The binder covered a patch of a cyanobacterial HEPN domain protein where helices met loops, a surface that mixed charged side chains, exposed backbone, and aromatic and other nonpolar groups.

Target sequence: MKQQEWNRYLKQAKHTLASARRDCTAEDFDWACFKAHQAGELILKGWLRSTDHFVTGHSIVNLLEQLKPEIEVPPTLQKCARELDKVYIPSRYPDAYIEGAPIDFYDQADAGASIDCVEKILEFIENLANHAR

Starting minibinder, 90 residues: MSEEERAHSRRLLLAPVEPMVQALIAAIDFLRDKMSEGDYEELKAEAEALLGRVREAIERAEDVEELRRKKEELEAEVVSIFARWERAHQ

Folding the sequences together gives this model.
Amino acid sequence: MKQQEWNRYLKQAKHTLASARRDCTAEDFDWACFKAHQAGELILKGWLRSTDHFVTGHSIVNLLEQLKPEIEVPPTLQKCARELDKVYIPSRYPDAYIEGAPIDFYDQADAGASIDCVEKILEFIENLANHAR
Amino acid sequence: MSEEERAHSRRLLLAPVEPMVQALIAAIDFLRDKMSEGDYEELKAEAEALLGRVREAIERAEDVEELRRKKEELEAEVVSIFARWERAHQ
């Protein structure tokens, strides 16, 4: 694995996750959810790129699926990926809102669940990185 | 808080799936030229059928637990279509 590339992605992912936690505390739940999703992308893309995989797109579900030929992914992480993708969809396509704004669709439970999901993904991927050394 | 306010709050909590599907339909249309005609037609038809089912579920909502379960099912379908759309336009 390309350790320096992984370290860069990991550093940015942890920074982004910390920012999501601050947004959640500030009750900026839409931003917390979005940043949690971005942290998940960085973790998974960082691992995949560092192990010489081509990666594109924003779907955590798809990124997690790219691990599967060689890595067994627990059902709990698959549920986490769905949670993160769920909150991402409204944050990126506001033109579909006829009534309300993105901030009207997020609450503390959404933000908390998204952050917890990223923490689980981070723990799983960090364990893979440690064993690959 | 009145029962009407509580009922309204429950509906508002469970109704956000409709704009998710509308956003997904808009995204599918926006990137139509980035996928095959067959993929576009399939994803569009599935998303529009899902929108119909979401609207029906909202109209038929009777209790909080039934609505919560149905919401989770419909949200999983939204994410499934989103993930397939992401692959189709890459």

Binder helix 1 lay against target K86, Y93 and F105, while helix 3 ran from target R82 and K86 toward the loop carrying H58 and S59. All structures and binding effects described here were computed, and none was measured experimentally. Each mutant was made from, and compared with, the best design up to that point, called the parent.

## Mutant 1: P16H and E86D

P16H with E86D was expected to weaken binding greatly. Binder E86 had hydrogen-bonded to the backbone of target H58; the shorter aspartate still did so and added S59, but binder W85 left target Y93. Histidine exchanged proline's faint contact with target F105 for one with D107. Neither mutation could be blamed separately.

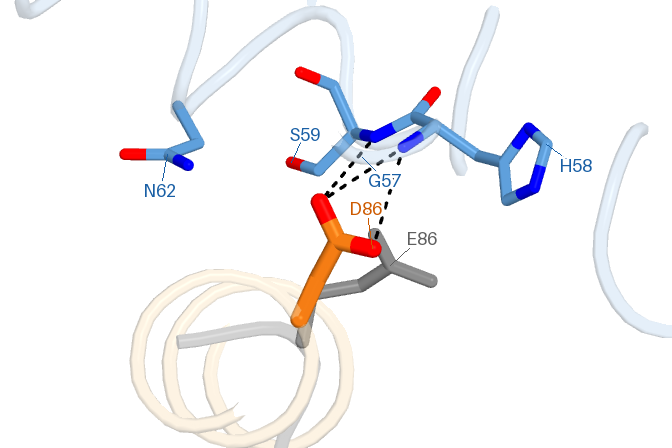
E86D beside target G57, H58 and S59, with the old side chain gray, the new one orange and target residues blue. The close-ups each come from a single predicted structure, whose polar contacts are dashed; the text counts only contacts that most of the models share.

## Mutant 2: Q22E and A23S

The Q22E/A23S mutant behaved in the model as a poorer binder. Position 22 lost its light contact with target A96 and I98, while serine grazed I89, P90, Y93 and A96. A new charge or hydroxyl may have been unwelcome beside this largely nonpolar surface.

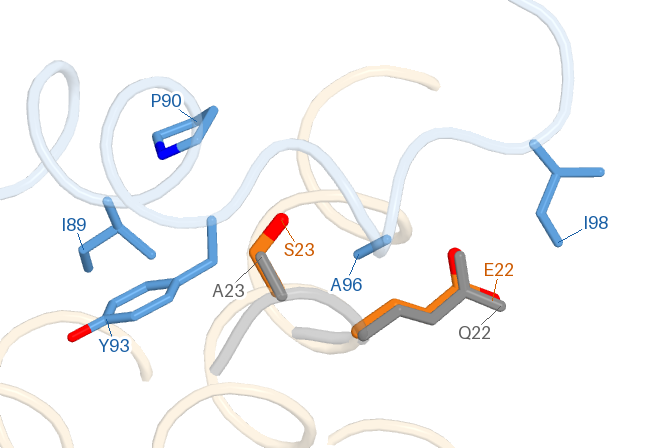
Q22E and A23S near target I89, Y93, A96 and I98.

## Mutant 3: E86N

For E86N, the predicted outcome was a large loss of affinity. Asparagine kept the hydrogen bond to the target H58 backbone and still touched S59, but no longer nestled against H58. The bond alone was apparently insufficient without glutamate's reach or charge.

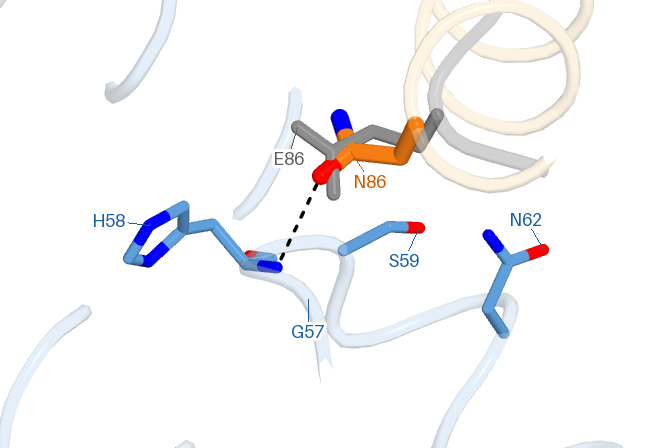
E86N beside target H58, S59 and N62.

## Mutant 4: F82Y

Modelled with the target, the F82Y mutant seemed no different as a binder. The ring stayed against target S59, D85 and I89, though it left Y88. The site appeared to tolerate a hydroxyl without rewarding it, and phenylalanine was retained.

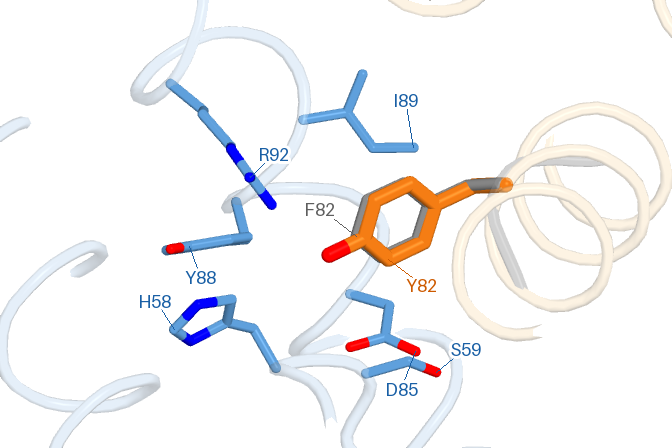
F82Y among target S59, D85, Y88 and I89.

## Mutant 5: P19Y

P19Y was expected to improve binding. Proline in helix 1 had rested on target F105, whereas tyrosine reached both F105 and P90. The larger ring probably buried more nonpolar surface, and removing a proline may also have steadied the helix. This mutant became the parent.

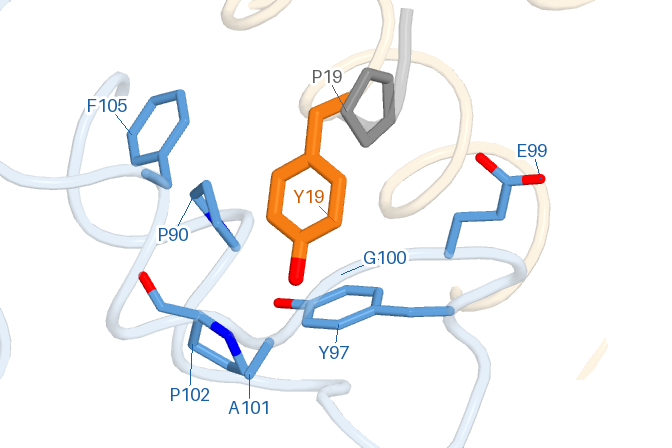
P19Y near target P90, P102 and F105.

## Mutant 6: F82R

The F82R mutant behaved computationally as a severely compromised binder. Phenylalanine had fitted among target S59, D85, Y88 and I89, but with arginine the binder could not be placed reliably. A flexible, charged chain presumably could not replace the ring, even with target D85 nearby.

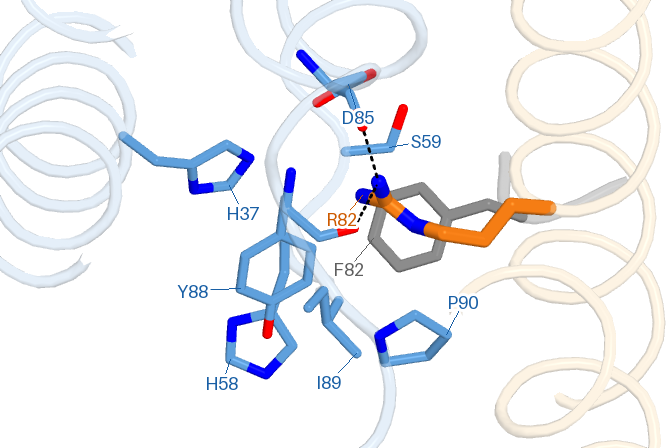
F82R with target S59, D85, Y88 and I89.

## Mutant 7: M20R and A76E

For M20R with A76E, the prediction was a gain of affinity. Methionine had touched target K86 and F105; arginine lay against V87, hydrogen-bonded to the F105 backbone and formed a salt bridge with D110. Binder position 76, previously without a steady partner, paired with target R82, and binder A15 met target F105. Both new charges found complements, so neither could take sole credit. Both mutations were carried forward.

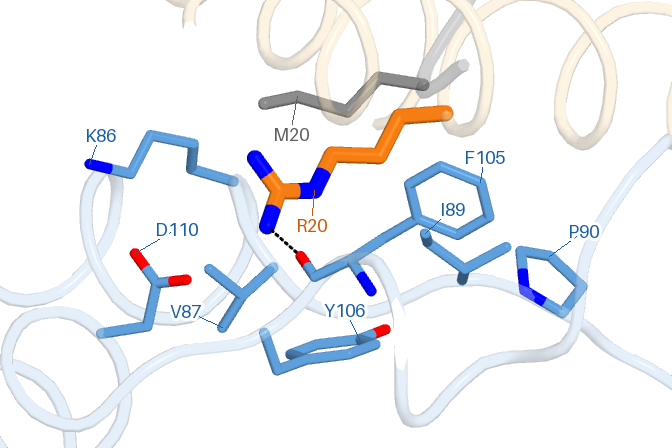
M20R near target V87, F105 and D110.

## Mutant 8: E86L

In the modelled complex, E86L seemed a far weaker binder, with no dependable binding geometry. The parent's glutamate had hydrogen-bonded to the backbone of target H58 and S59. A leucine side chain cannot make such bonds, which likely contributed to the loss.

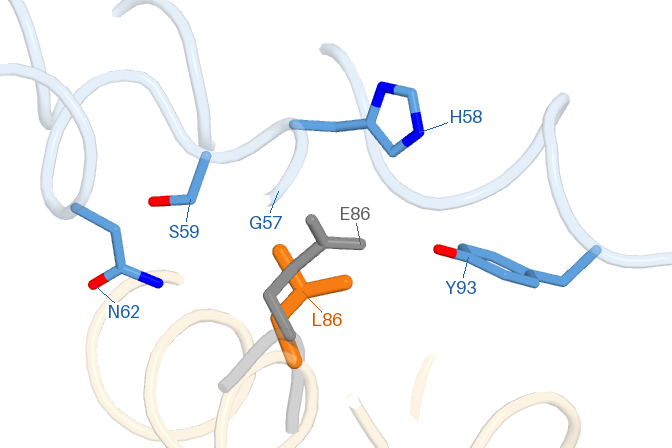
E86L beside target G57, H58 and S59.

## Mutant 9: A83K

A83K was expected to weaken binding. The binder backbone kept its hydrogen bond to target N62, but lysine lost alanine's contact with V61. Added contacts with target T56 and G57 did not compensate, suggesting that a long, charged side chain fitted poorly here.

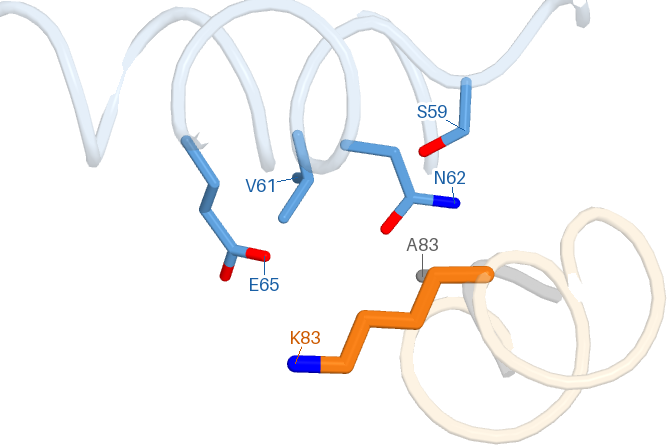
A83K near target V61, N62 and E65.

## Mutant 10: F82Y

F82Y, now alongside P19Y, M20R and A76E, behaved in the model as a binder equivalent to the parent. Tyrosine kept target S59 and D85 and exchanged Y88 for I89, while binder E86 lost its bond to the target S59 backbone. Either ring again seemed adequate, and the parent was kept.

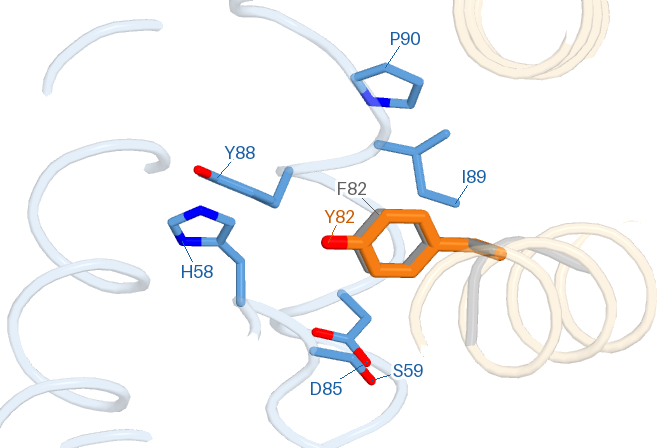
F82Y with target S59, D85, Y88 and I89.

## Mutant 11: A15Y and A27F

A15Y with A27F brought a large predicted loss of affinity. Tyrosine gave up alanine's contact with target F105, while phenylalanine kept Y93 and added I89. Binder R20 lost its hydrogen bond to target F105, binder E75 its salt bridge to target K86, and binder F82 its contact with target D85. Bulk at either site may have shifted the binder.

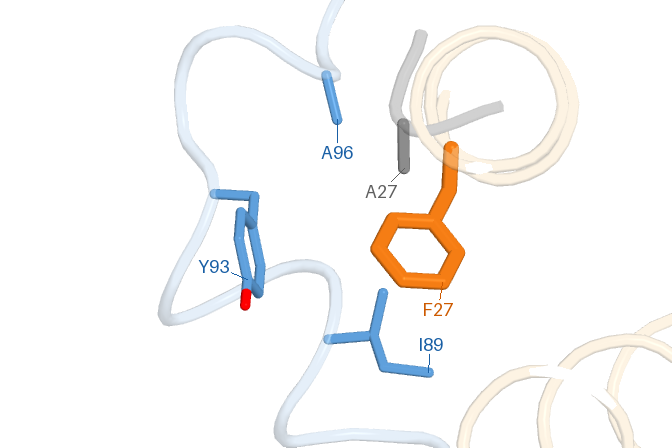
A27F near target I89, Y93 and A96, with the old binder superimposed on the new pose.

## Mutant 12: Q22I and E75Q

Modelled on the target, the Q22I/E75Q mutant appeared to bind more weakly. Isoleucine settled against target A96 and I98, where glutamine had only brushed I98. However, binder Q75 touched target K86 without the former salt bridge, and binder R20 lost its pairing with target D110. The lost charge pairs may have outweighed the added nonpolar contact.

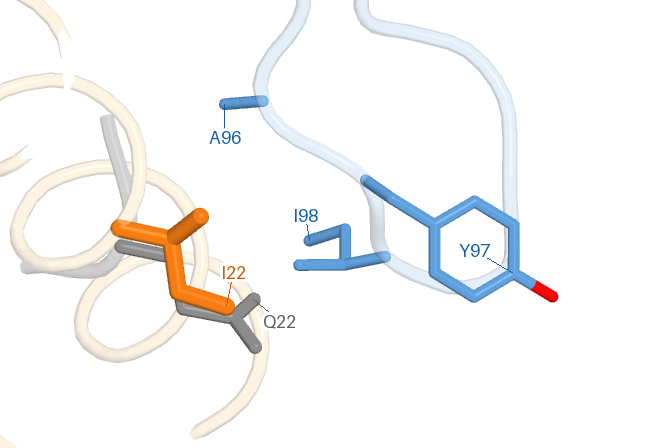
Q22I beside target A96, Y97 and I98.

## Mutant 13: E75M

E75M was expected to reduce binding. Methionine still lay against target K86 but could not form glutamate's salt bridge. Binder E72 took up that pairing, while binder E76 sat near the like charge of target E83. The replacement bridge was apparently no substitute for an acid at position 75.

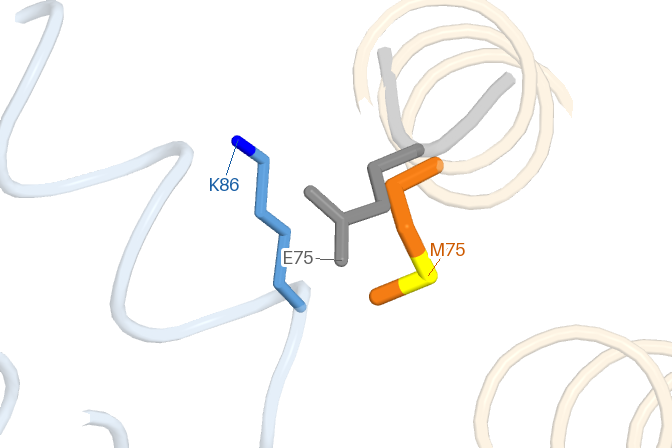
E75M beside target K86.

## Mutant 14: V79A

The V79A mutant behaved in the calculations as a much poorer binder. Alanine touched target R82, D85 and K86 as valine had, but probably filled the space between them less well. Elsewhere, binder A27 left target Y93, and binder E76 approached the similarly charged target E83.

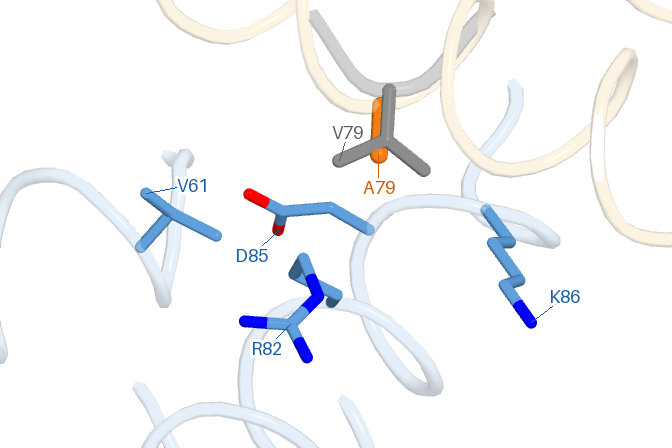
V79A among target V61, R82, D85 and K86.

## Mutant 15: P16W and A27S

For P16W with A27S, the predicted result was a steep fall in affinity. Tryptophan kept proline's contact with target F105 and added Y106, and serine stayed on Y93. Binder R20, however, lost its bonds to target F105 and D110. The indole may have crowded the arginine, although a cost from serine could not be excluded.

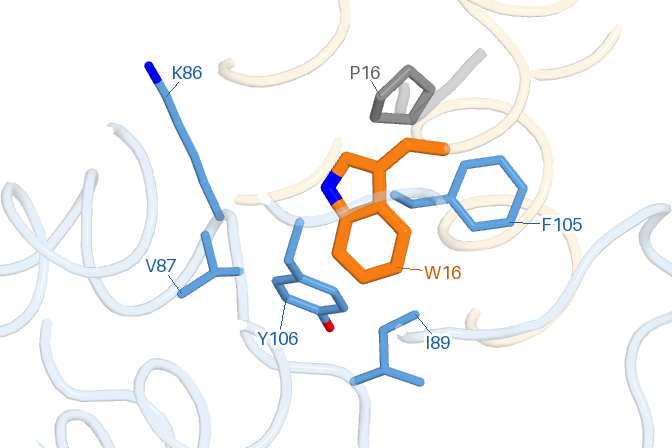
P16W near target V87, F105 and Y106.

## Mutant 16: E76R

In complex with the target, the modelled E76R mutant seemed to bind about as well as the parent, which was retained. The salt bridge with target R82 dwindled to a glancing contact, binder A15 and P16 left target F105, and binder R20 met target K86. Tolerance of this charge reversal suggested that the bridge mattered little.

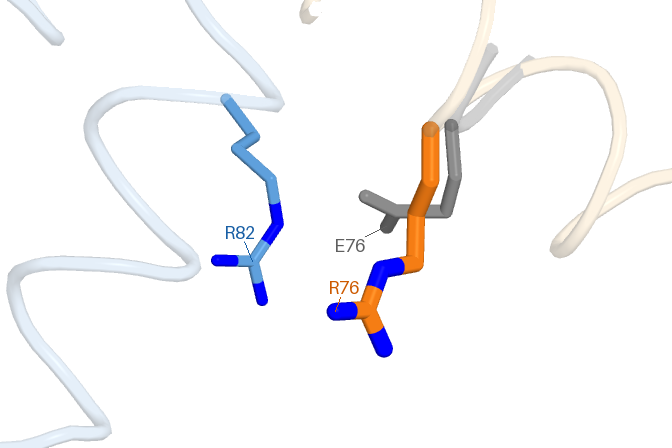
E76R beside target R82.

## Mutant 17: F82E

F82E was expected to weaken binding sharply. The ring had rested on target S59, D85 and Y88, whereas glutamate gave no trustworthy complex. Since arginine had also fared badly, loss of the aromatic ring was a likelier explanation than repulsion from target D85 alone.

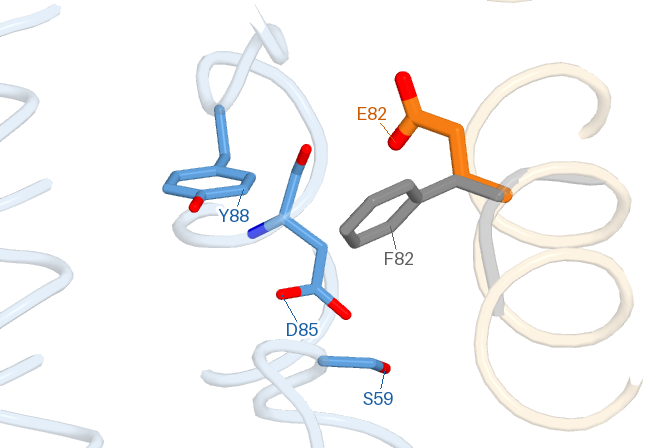
F82E near target S59, D85 and Y88, with the mutant superimposed on the parent's pose.

## Mutant 18: E86K

The E86K mutant behaved in the model as a badly impaired binder, and its position on the target was uncertain. Glutamate had bonded to the backbone of target H58 and S59, presumably by accepting hydrogen bonds, which lysine's ammonium group cannot do.

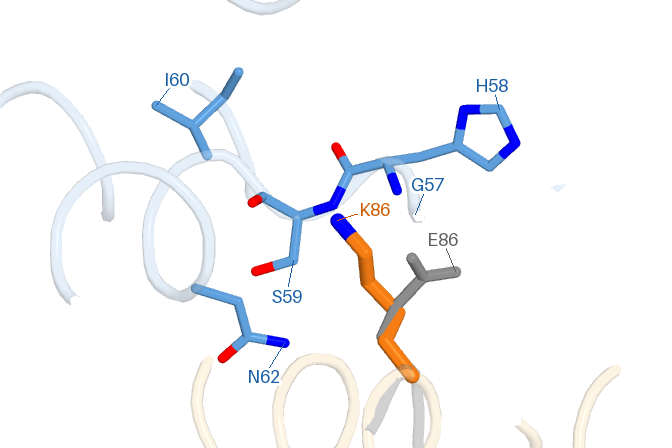
E86K near target H58 and S59, with the mutant superimposed on the parent's pose.

## Mutant 19: V78Y

For V78Y, the predicted outcome was higher affinity. Valine in helix 3 had made no lasting contact; tyrosine lay along target K86 and hydrogen-bonded to the Y88 backbone. Binder F82 gained target P90, while binder A83 left target V61. A long ring with a polar tip seemed suited to spanning this gap, and the mutation was kept.

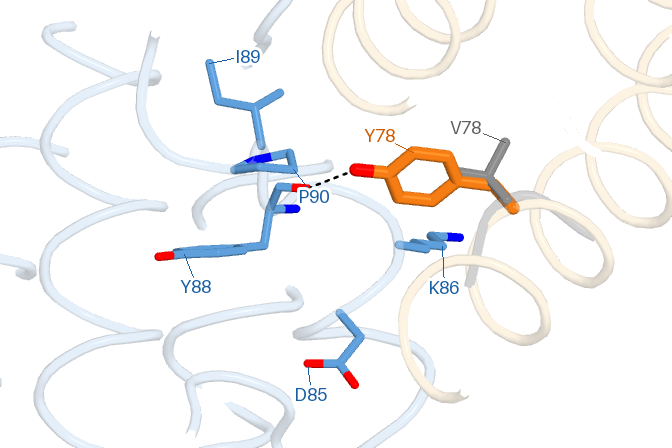
V78Y near target K86, Y88 and P90.

## The final design

The best design carried P19Y, M20R, A76E and V78Y. It was predicted to bind far better than the starting design, and its interface was modelled with confidence.

Final sequence: MSEEERAHSRRLLLAPVEYRVQALIAAIDFLRDKMSEGDYEELKAEAEALLGRVREAIERAEDVEELRRKKEELEEEYVSIFARWERAHQ

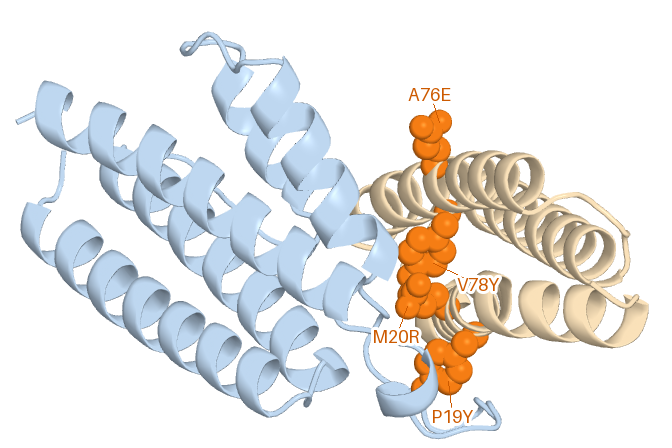
The final complex, with the target pale blue, the binder pale orange and side chains that differ from the start as orange spheres.

On binder helix 3, the predictions favored glutamate at 86, facing the backbone of target H58 and S59; asparagine, leucine and lysine were all very costly, as was aspartate in a double mutant. They also favored phenylalanine or tyrosine over either charge at 82, valine over alanine at 79, and alanine over lysine at 83. Target K86 was best met by an acid at binder position 75 and a tyrosine at 78, whereas position 76 accepted either charge.

On helix 1, they favored tyrosine at 19, which finally lay against target I89, I98 and F105. Arginine at 20 probably helped, though it was never tested alone; it ended up bonded to the backbone of target K86 and F105, without the D110 bridge. Evidence from double mutants, necessarily less certain, argued against large rings at binder positions 15, 16 and 27 and added polarity at 22, 23 and 27. Overall, the predictions favored reaching new target surface while preserving the backbone hydrogen bonds and the salt bridge to target K86.